A site made of β-strands and loops poses a mixed chemical problem: a binder must satisfy exposed backbone groups with hydrogen bonds and cover hydrophobic side chains while accommodating the charges beside them. Here the site belonged to a glycoside hydrolase family 13 domain protein from Sulfolobaceae, and the binder was a 92-residue minibinder. All structures and changes in binding described here were predicted, not measured.

Target sequence, possibly a single domain of the protein: MHFMLKTKDRPLRPGEPFPLGANWIEDEDGVNFSILSENAEKIELVLYLSDQRYPKEVMEVRNRTADIWHTFLGIRSSQLYGYRVHGPYKP

Starting binder: MKLKIYENGEEVPYGENPIIIVLPVEVKNNEELEKVAKEAFKIAKKIAKKFGKNRFIAADGYQSKDIYEIHFLFLDKDGRPLNIIVRFKRVR

In silico complex, binder last:
């Protein structure tokens, strides 16, 4: 796998809410992403280039099971990622 | 993984000096993981409340070898962060 993969040419599925984190799903050749936030207004998944610190792609996480935000991407387990969690976080 | 926090469209600083809680348990399946994760959240909330950090922002999980961590981020009323990590064994 090379870090030159186009993000739009990969599987994108709702995924599962559990467990939290980025979990490699071997028989699906992809990663399930799950993050808990009770009061976020929006959560974005950020994919980073391995040799740089800036994002190559930012996408909104649109699937929710209760307060767990999740998605599945057909990407390598070595993909560097992070999240942007947006407020106003009002209870 | 990097967690960036925004409030009303502006980035809010994220703290880096976590409180680490190690639970003496070993988790072998997702059912056990769910139960321990719920307990971890209760522990994290109790600690956060003790330090006046009553705004829960997000929790994310991290697996490295046999170690699983849940990272909980809380803020106080002034936006000052507290990161609480609950760590335990997880064997798949």
């Amino acid at each position: 796998m090379h870090f030159m993969l186009k993000t739009k040419d990969r599987p994108l599925r709702p995924g599962e809410p559990f467990p939290l984190g980025a979990n490699w799903i071997e028989d699906e050749d992809g990663v399930n992403f799950s993050i808990l936030s009770e009061n976020a207004e929006k959560i974005e998944l950020v994919l980073y280039l391995s040799d740089q610190r800036y994002p190559k792609e930012v996408m909104e996480v649109r699937n929710r099971t209760a307060d767990i935000w999740h998605t599945f991407l057909g990407i390598r387990s070595s993909q560097l990622y992070g999240y942007r969690v947006h407020g106003p976080y009002k209870p | 993984m990097k967690l960036k926090i925004y409030e009303n469209g502006e980035e809010v600083p994220y703290g880096e000096n976590p409180i680490i809680i190690v639970l003496p348990v070993e988790v072998k399946n997702n059912e056990e993981l769910e139960k321990v994760a719920k307990e971890a959240f209760k522990i994290a909330k109790k600690i956060a409340k003790k330090f006046g950090k009553n705004r829960f922002i997000a929790a994310d999980g991290y697996q490295s070898k046999d170690i699983y961590e849940i990272h909980f981020l809380f803020l106080d009323k002034d936006g000052r962060p507290l990161n609480i990590i609950v760590r335990f064994k997880r064997v798949r």

Each variant was made from, and compared with, the baseline, meaning the best design up to that point.

Lys4Tyr/Glu11Gln was predicted to improve binding and became the baseline. Binder Lys4, in strand 1, had made backbone hydrogen bonds with target Tyr83 and Val85, whereas Tyr4 only grazed Tyr83. Loop position 11 had no lasting target contact as either glutamate or glutamine. These contacts did not explain the gain, and neither replacement was tested alone.

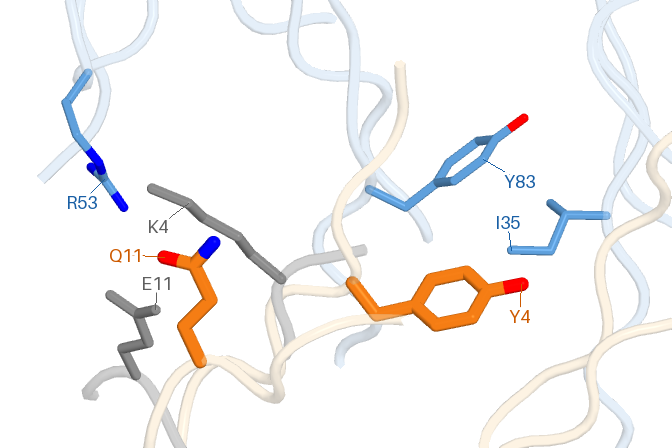
Lys4Tyr/Glu11Gln with the old binder laid onto the new pose, showing old side chains in gray, new ones in orange, and target Ile35, Arg53 and Tyr83 in blue. In every panel, a dashed line is a polar contact in that particular model; the text follows the consensus of the predictions, so the two can differ.

Arg90Val, in strand 6, left predicted binding about the same and was not kept. The arginine had brushed target Pro19, and the shorter valine made no persistent contact, which suggested that this touch contributed little.

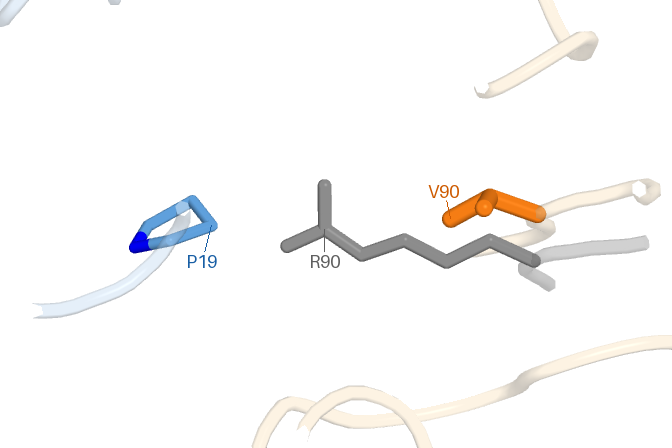
Arg90Val with target Pro19.

With Glu7Leu, binding was expected to be essentially unchanged, so the baseline stood. The binder's loop glutamate had only skimmed target Val85, while leucine packed against it. Although leucine suits a nonpolar neighbor, the closer contact brought no evident benefit.

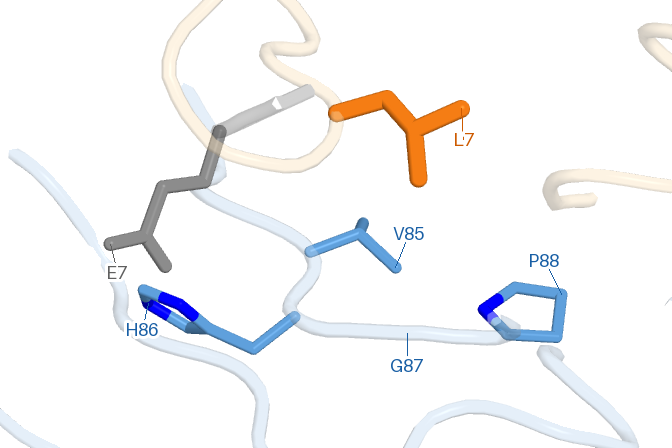
Glu7Leu with target Val85, His86, Gly87 and Pro88.

Leu3Phe/Asp60Glu was expected to be a weaker binder and was set aside. In strand 1, the phenylalanine traded leucine's light contacts with target Tyr81, Gly82 and Tyr83 for packing against Ile35. In strand 4, binder Asp60 had hydrogen-bonded to the backbone of target Gly21; the longer glutamate instead lay against Gly21 and Tyr81 and hydrogen-bonded to that tyrosine. Losing the bond to the backbone may have been costly, but the bulkier Phe3 could also have been responsible.

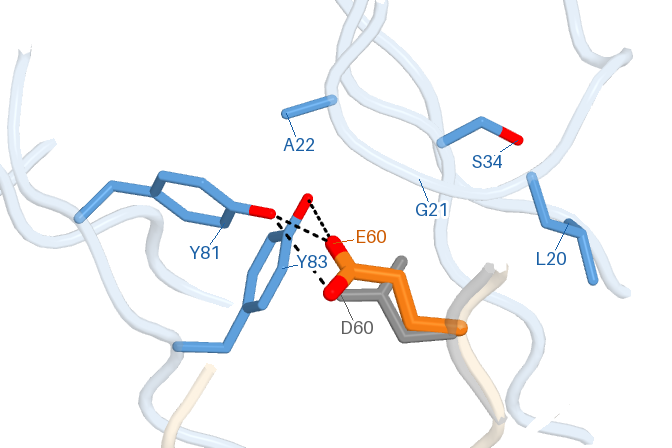
Asp60Glu with target Leu20, Gly21, Ala22, Ser34, Tyr81 and Tyr83.

Ala59Val was predicted to impair binding severely and was dropped. Binder Ala59, in strand 4, had paired its backbone with that of target Leu36 and packed against the same residue. With valine, the binder could not be placed reliably on the target. A β-branched side chain probably needed more room than the closely paired strands allowed.

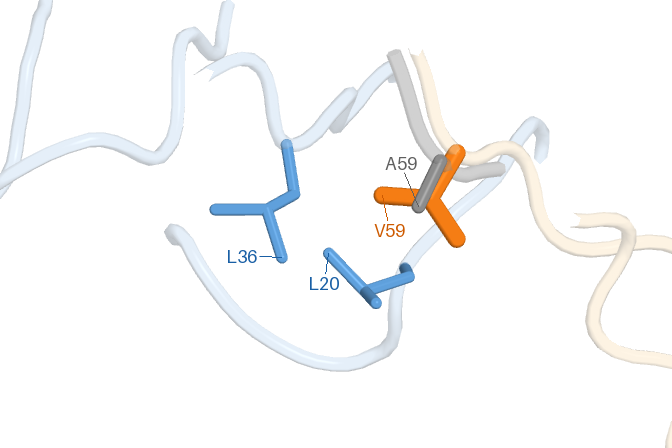
Ala59Val with target Leu20 and Leu36.

Tyr6Trp/Ala59Leu was also expected to be a far weaker binder and was discarded. The binder's loop Tyr6 had lightly touched target Val85 and Gly87, and Ala59 had sat against target Leu36, but the variant gave no trustworthy pose from which to read new contacts. Crowding at position 59 would fit both this result and the valine one, although the tryptophan's share was unknown.

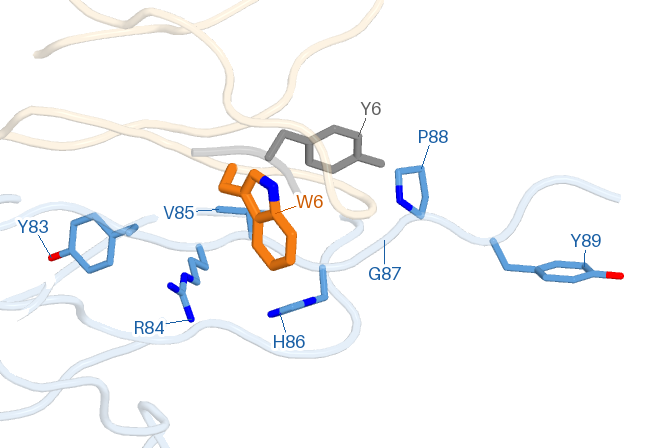
Tyr6Trp with the target stretch from Tyr83 to Tyr89.

Ile5Val/Phe41Met made no appreciable difference to predicted binding and was not carried forward. In strand 1, valine kept isoleucine's slight contact with target Val85 but not that with Tyr83. In helix 1, phenylalanine had rested on target Leu36 and Glu38, and methionine covered only Leu36. The hydrogen bond from binder Asp60 to target Gly21 also disappeared, which cautioned against blaming the Leu3Phe/Asp60Glu result on that bond alone.

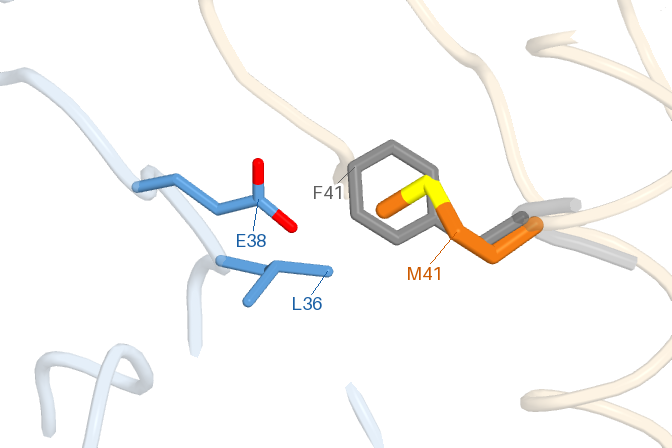
Phe41Met with target Leu36 and Glu38.

Val22Glu, in strand 2, was predicted to improve binding and joined the baseline. Neither valine nor glutamate held a contact with the target, but binder Asp60 gained a hydrogen bond to target Tyr81. The effect may therefore have been indirect, perhaps a small adjustment in how the binder's sheet met the site.

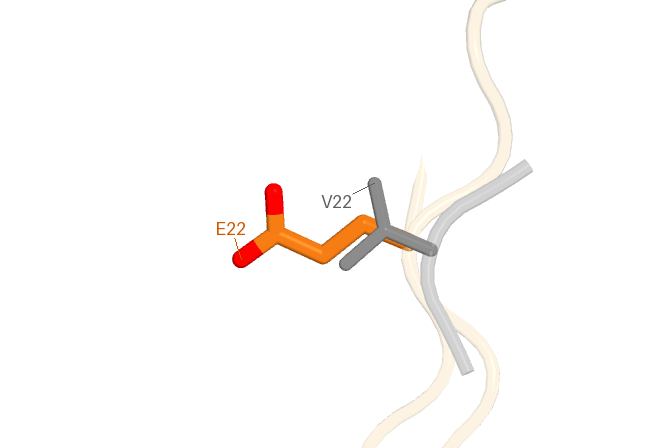
Val22Glu, with no target residue near enough to draw.

Tyr4Gln/Tyr6Asp gave what was expected to be a weaker binder, so both tyrosines stayed. In this baseline, binder Tyr4 packed against target Tyr48 and paired its backbone with Tyr83. Glutamine lost Tyr48, though it extended the pairing to target Val85 and leaned on Arg84. Binder Tyr6 had made backbone hydrogen bonds with target Tyr83 and Val85 and packed against Arg84, and aspartate kept none of this. The aromatic rings plausibly covered this edge better than small polar groups, but their separate contributions were unresolved.

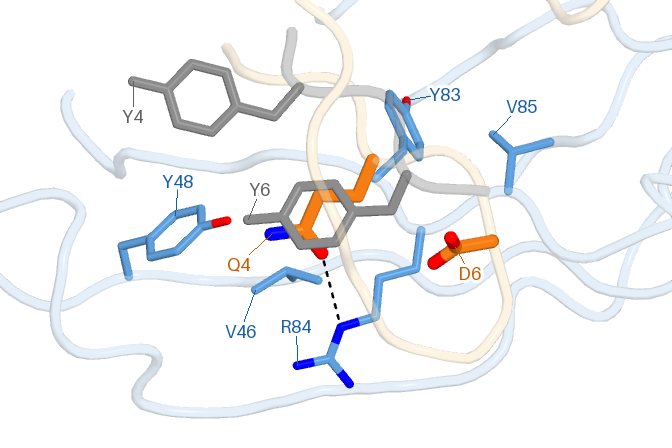
Tyr4Gln/Tyr6Asp, the old binder overlaid on the new pose, with target Val46, Tyr48, Tyr83, Arg84 and Val85.

Asp78Met was predicted to be neutral for binding and was not adopted. This binder loop position did not engage the target with either side chain, so the added hydrophobic group apparently had nothing to cover.

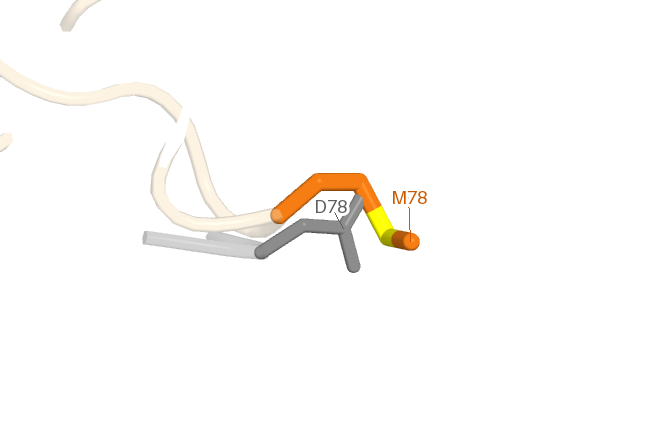
Asp78Met, with no target residue within drawing range.

Ala59Val, tried again on the baseline that now carried Glu22, was once more predicted to impair binding severely. Alanine's backbone pairing and packing with target Leu36 gave way to a complex with no dependable pose. Alanine was retained, and the repeat supported the inference that little more than a methyl group fitted there.

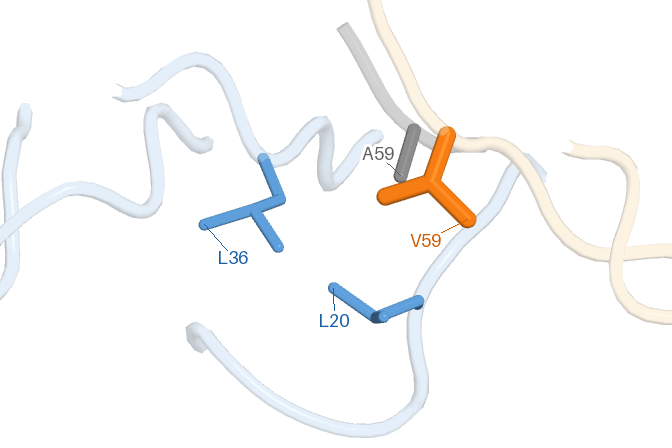
Ala59Val beside target Leu20 and Leu36.

Ala37Val, in helix 1, was expected to be a stronger binder and became the baseline. Both alanine and valine packed against target Phe18, but valine offered the ring more nonpolar surface. Elsewhere, binder Asn30 came to rest on Phe18, binder Lys45 formed a salt bridge with target Glu38, and binder Phe56 reached target Ser37. Unlike position 59, this position seemed to have spare room, and filling it may have seated the whole helix better.

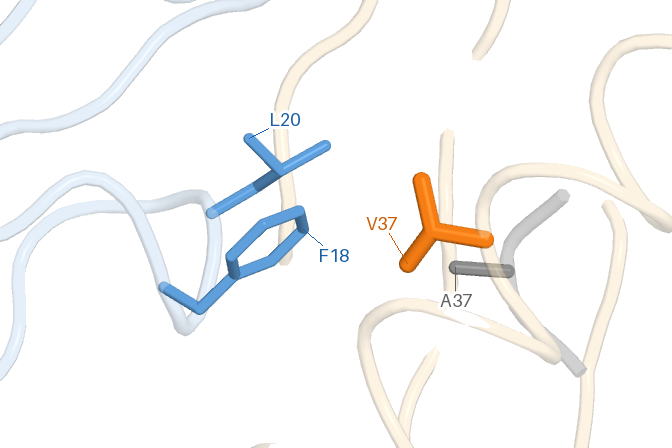
Ala37Val with target Phe18 and Leu20.

Glu7Arg/Arg90Thr was predicted to impair binding greatly and was rejected. Loop position 7 had no stable target contact before or after, while threonine lost the packing that binder Arg90 now made against target Pro19. The pose shifted, and binder Phe56 left target Ser37. Since Glu7Leu and Arg90Val had each been tolerated earlier, the cause was uncertain: the charge reversal, a greater role for Arg90 in this baseline, or both.

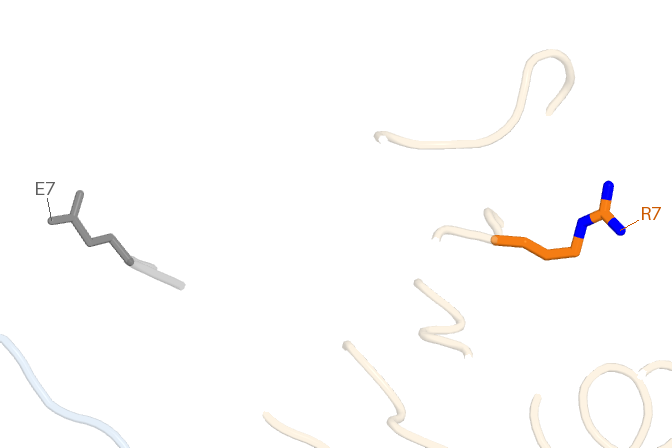
Glu7Arg, the old binder overlaid on the new pose, with no target residue close enough to show.

Gly9Ile was expected to be a much weaker binder, and glycine stayed. Neither residue at this loop position made a sustained target contact, yet the binder moved and its Arg90 came away from target Pro19. Glycine can adopt backbone angles that isoleucine disfavors, so a distorted loop was a plausible explanation.

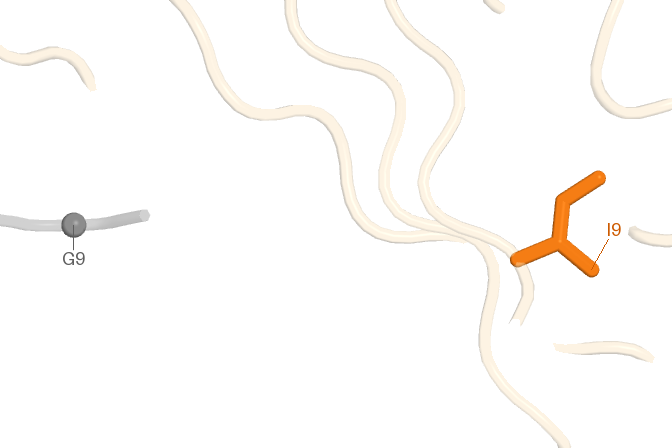
Gly9Ile, the old binder overlaid on the new pose, with no target residue near enough to draw.

Lys45Arg/Phe72Leu was predicted to impair binding and was not kept. In helix 1, arginine preserved lysine's salt bridge with target Glu38. In strand 5, leucine lost phenylalanine's faint contact with target Leu36. Binder Asn30, Phe41 and Phe56 also lost their packing against target Phe18, Leu36 and Ser37, respectively. Phe72 may have braced the binding face, but its effect was not separated from that of the arginine.

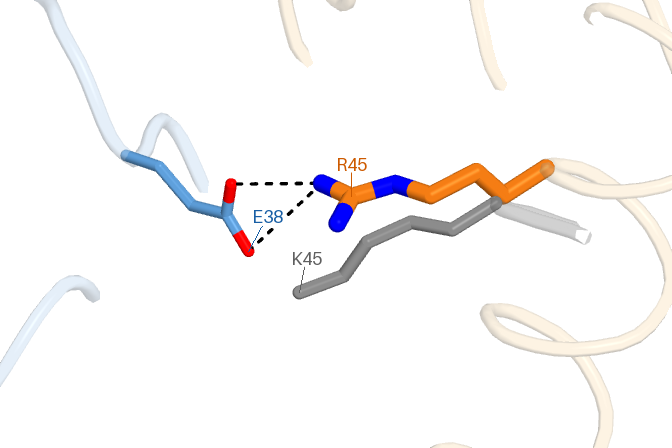
Lys45Arg with target Glu38.

For Gln11Glu/Ser64Asp, predicted binding stayed about level, and the baseline was retained. The restored loop glutamate formed a salt bridge with target Arg53, where glutamine had made no regular contact; position 64, in strand 4, engaged the target in neither form. An exposed ion pair competes with water, which may be why this one brought no net gain.

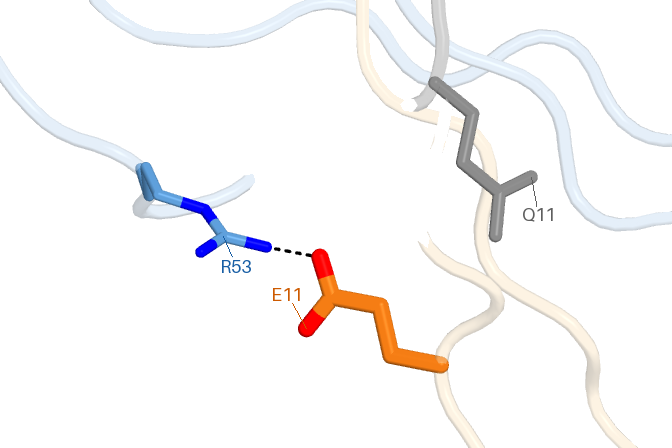
Gln11Glu, the old binder overlaid on the new pose, with target Arg53.

The best design overall was Lys4Tyr/Glu11Gln/Val22Glu/Ala37Val. It was expected to be a far stronger binder than the start, and its interface was predicted with confidence.

Final binder: MKLYIYENGEQVPYGENPIIIELPVEVKNNEELEKVVKEAFKIAKKIAKKFGKNRFIAADGYQSKDIYEIHFLFLDKDGRPLNIIVRFKRVR

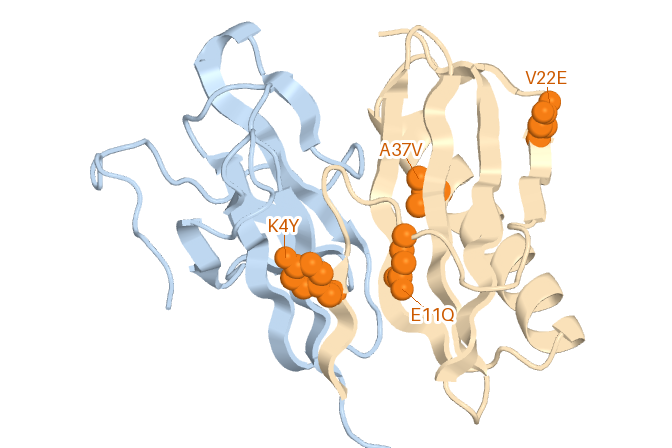
The final complex, with the target in pale blue, the binder in pale orange and side chains that differ from the start as orange spheres.

The predictions favored a binder whose strand 4 lay close along target Ile35, Leu36 and Ser37. This meant keeping binder Ala59 small, alongside nonpolar Phe56, Ile57 and Ala58, while Asp60 hydrogen-bonded to target Gly21 and Tyr81. They also favored hydrophobic cover for target Phe18 and Pro19, with valine preferred to alanine at binder position 37 and further packing from binder Asn30, Leu33, Glu34, Tyr68 and Arg90. A large nonpolar side chain at binder position 41 met target Leu36, and a positive one at 45 met target Glu38. In strand 1, aromatic Tyr4 and aliphatic Ile5 covered target Tyr48 and Val85, and away from the interface glutamate was preferred to valine at binder position 22.

The predictions most clearly disfavored extra bulk at binder position 59 and isoleucine in place of Gly9. They also disfavored Tyr4Gln/Tyr6Asp, Leu3Phe/Asp60Glu, Lys45Arg/Phe72Leu and especially Glu7Arg/Arg90Thr, each judged only as a pair. Added contacts from the binder's loops did little for predicted binding, whereas a preserved strand pairing and a well-seated helix marked the favored design.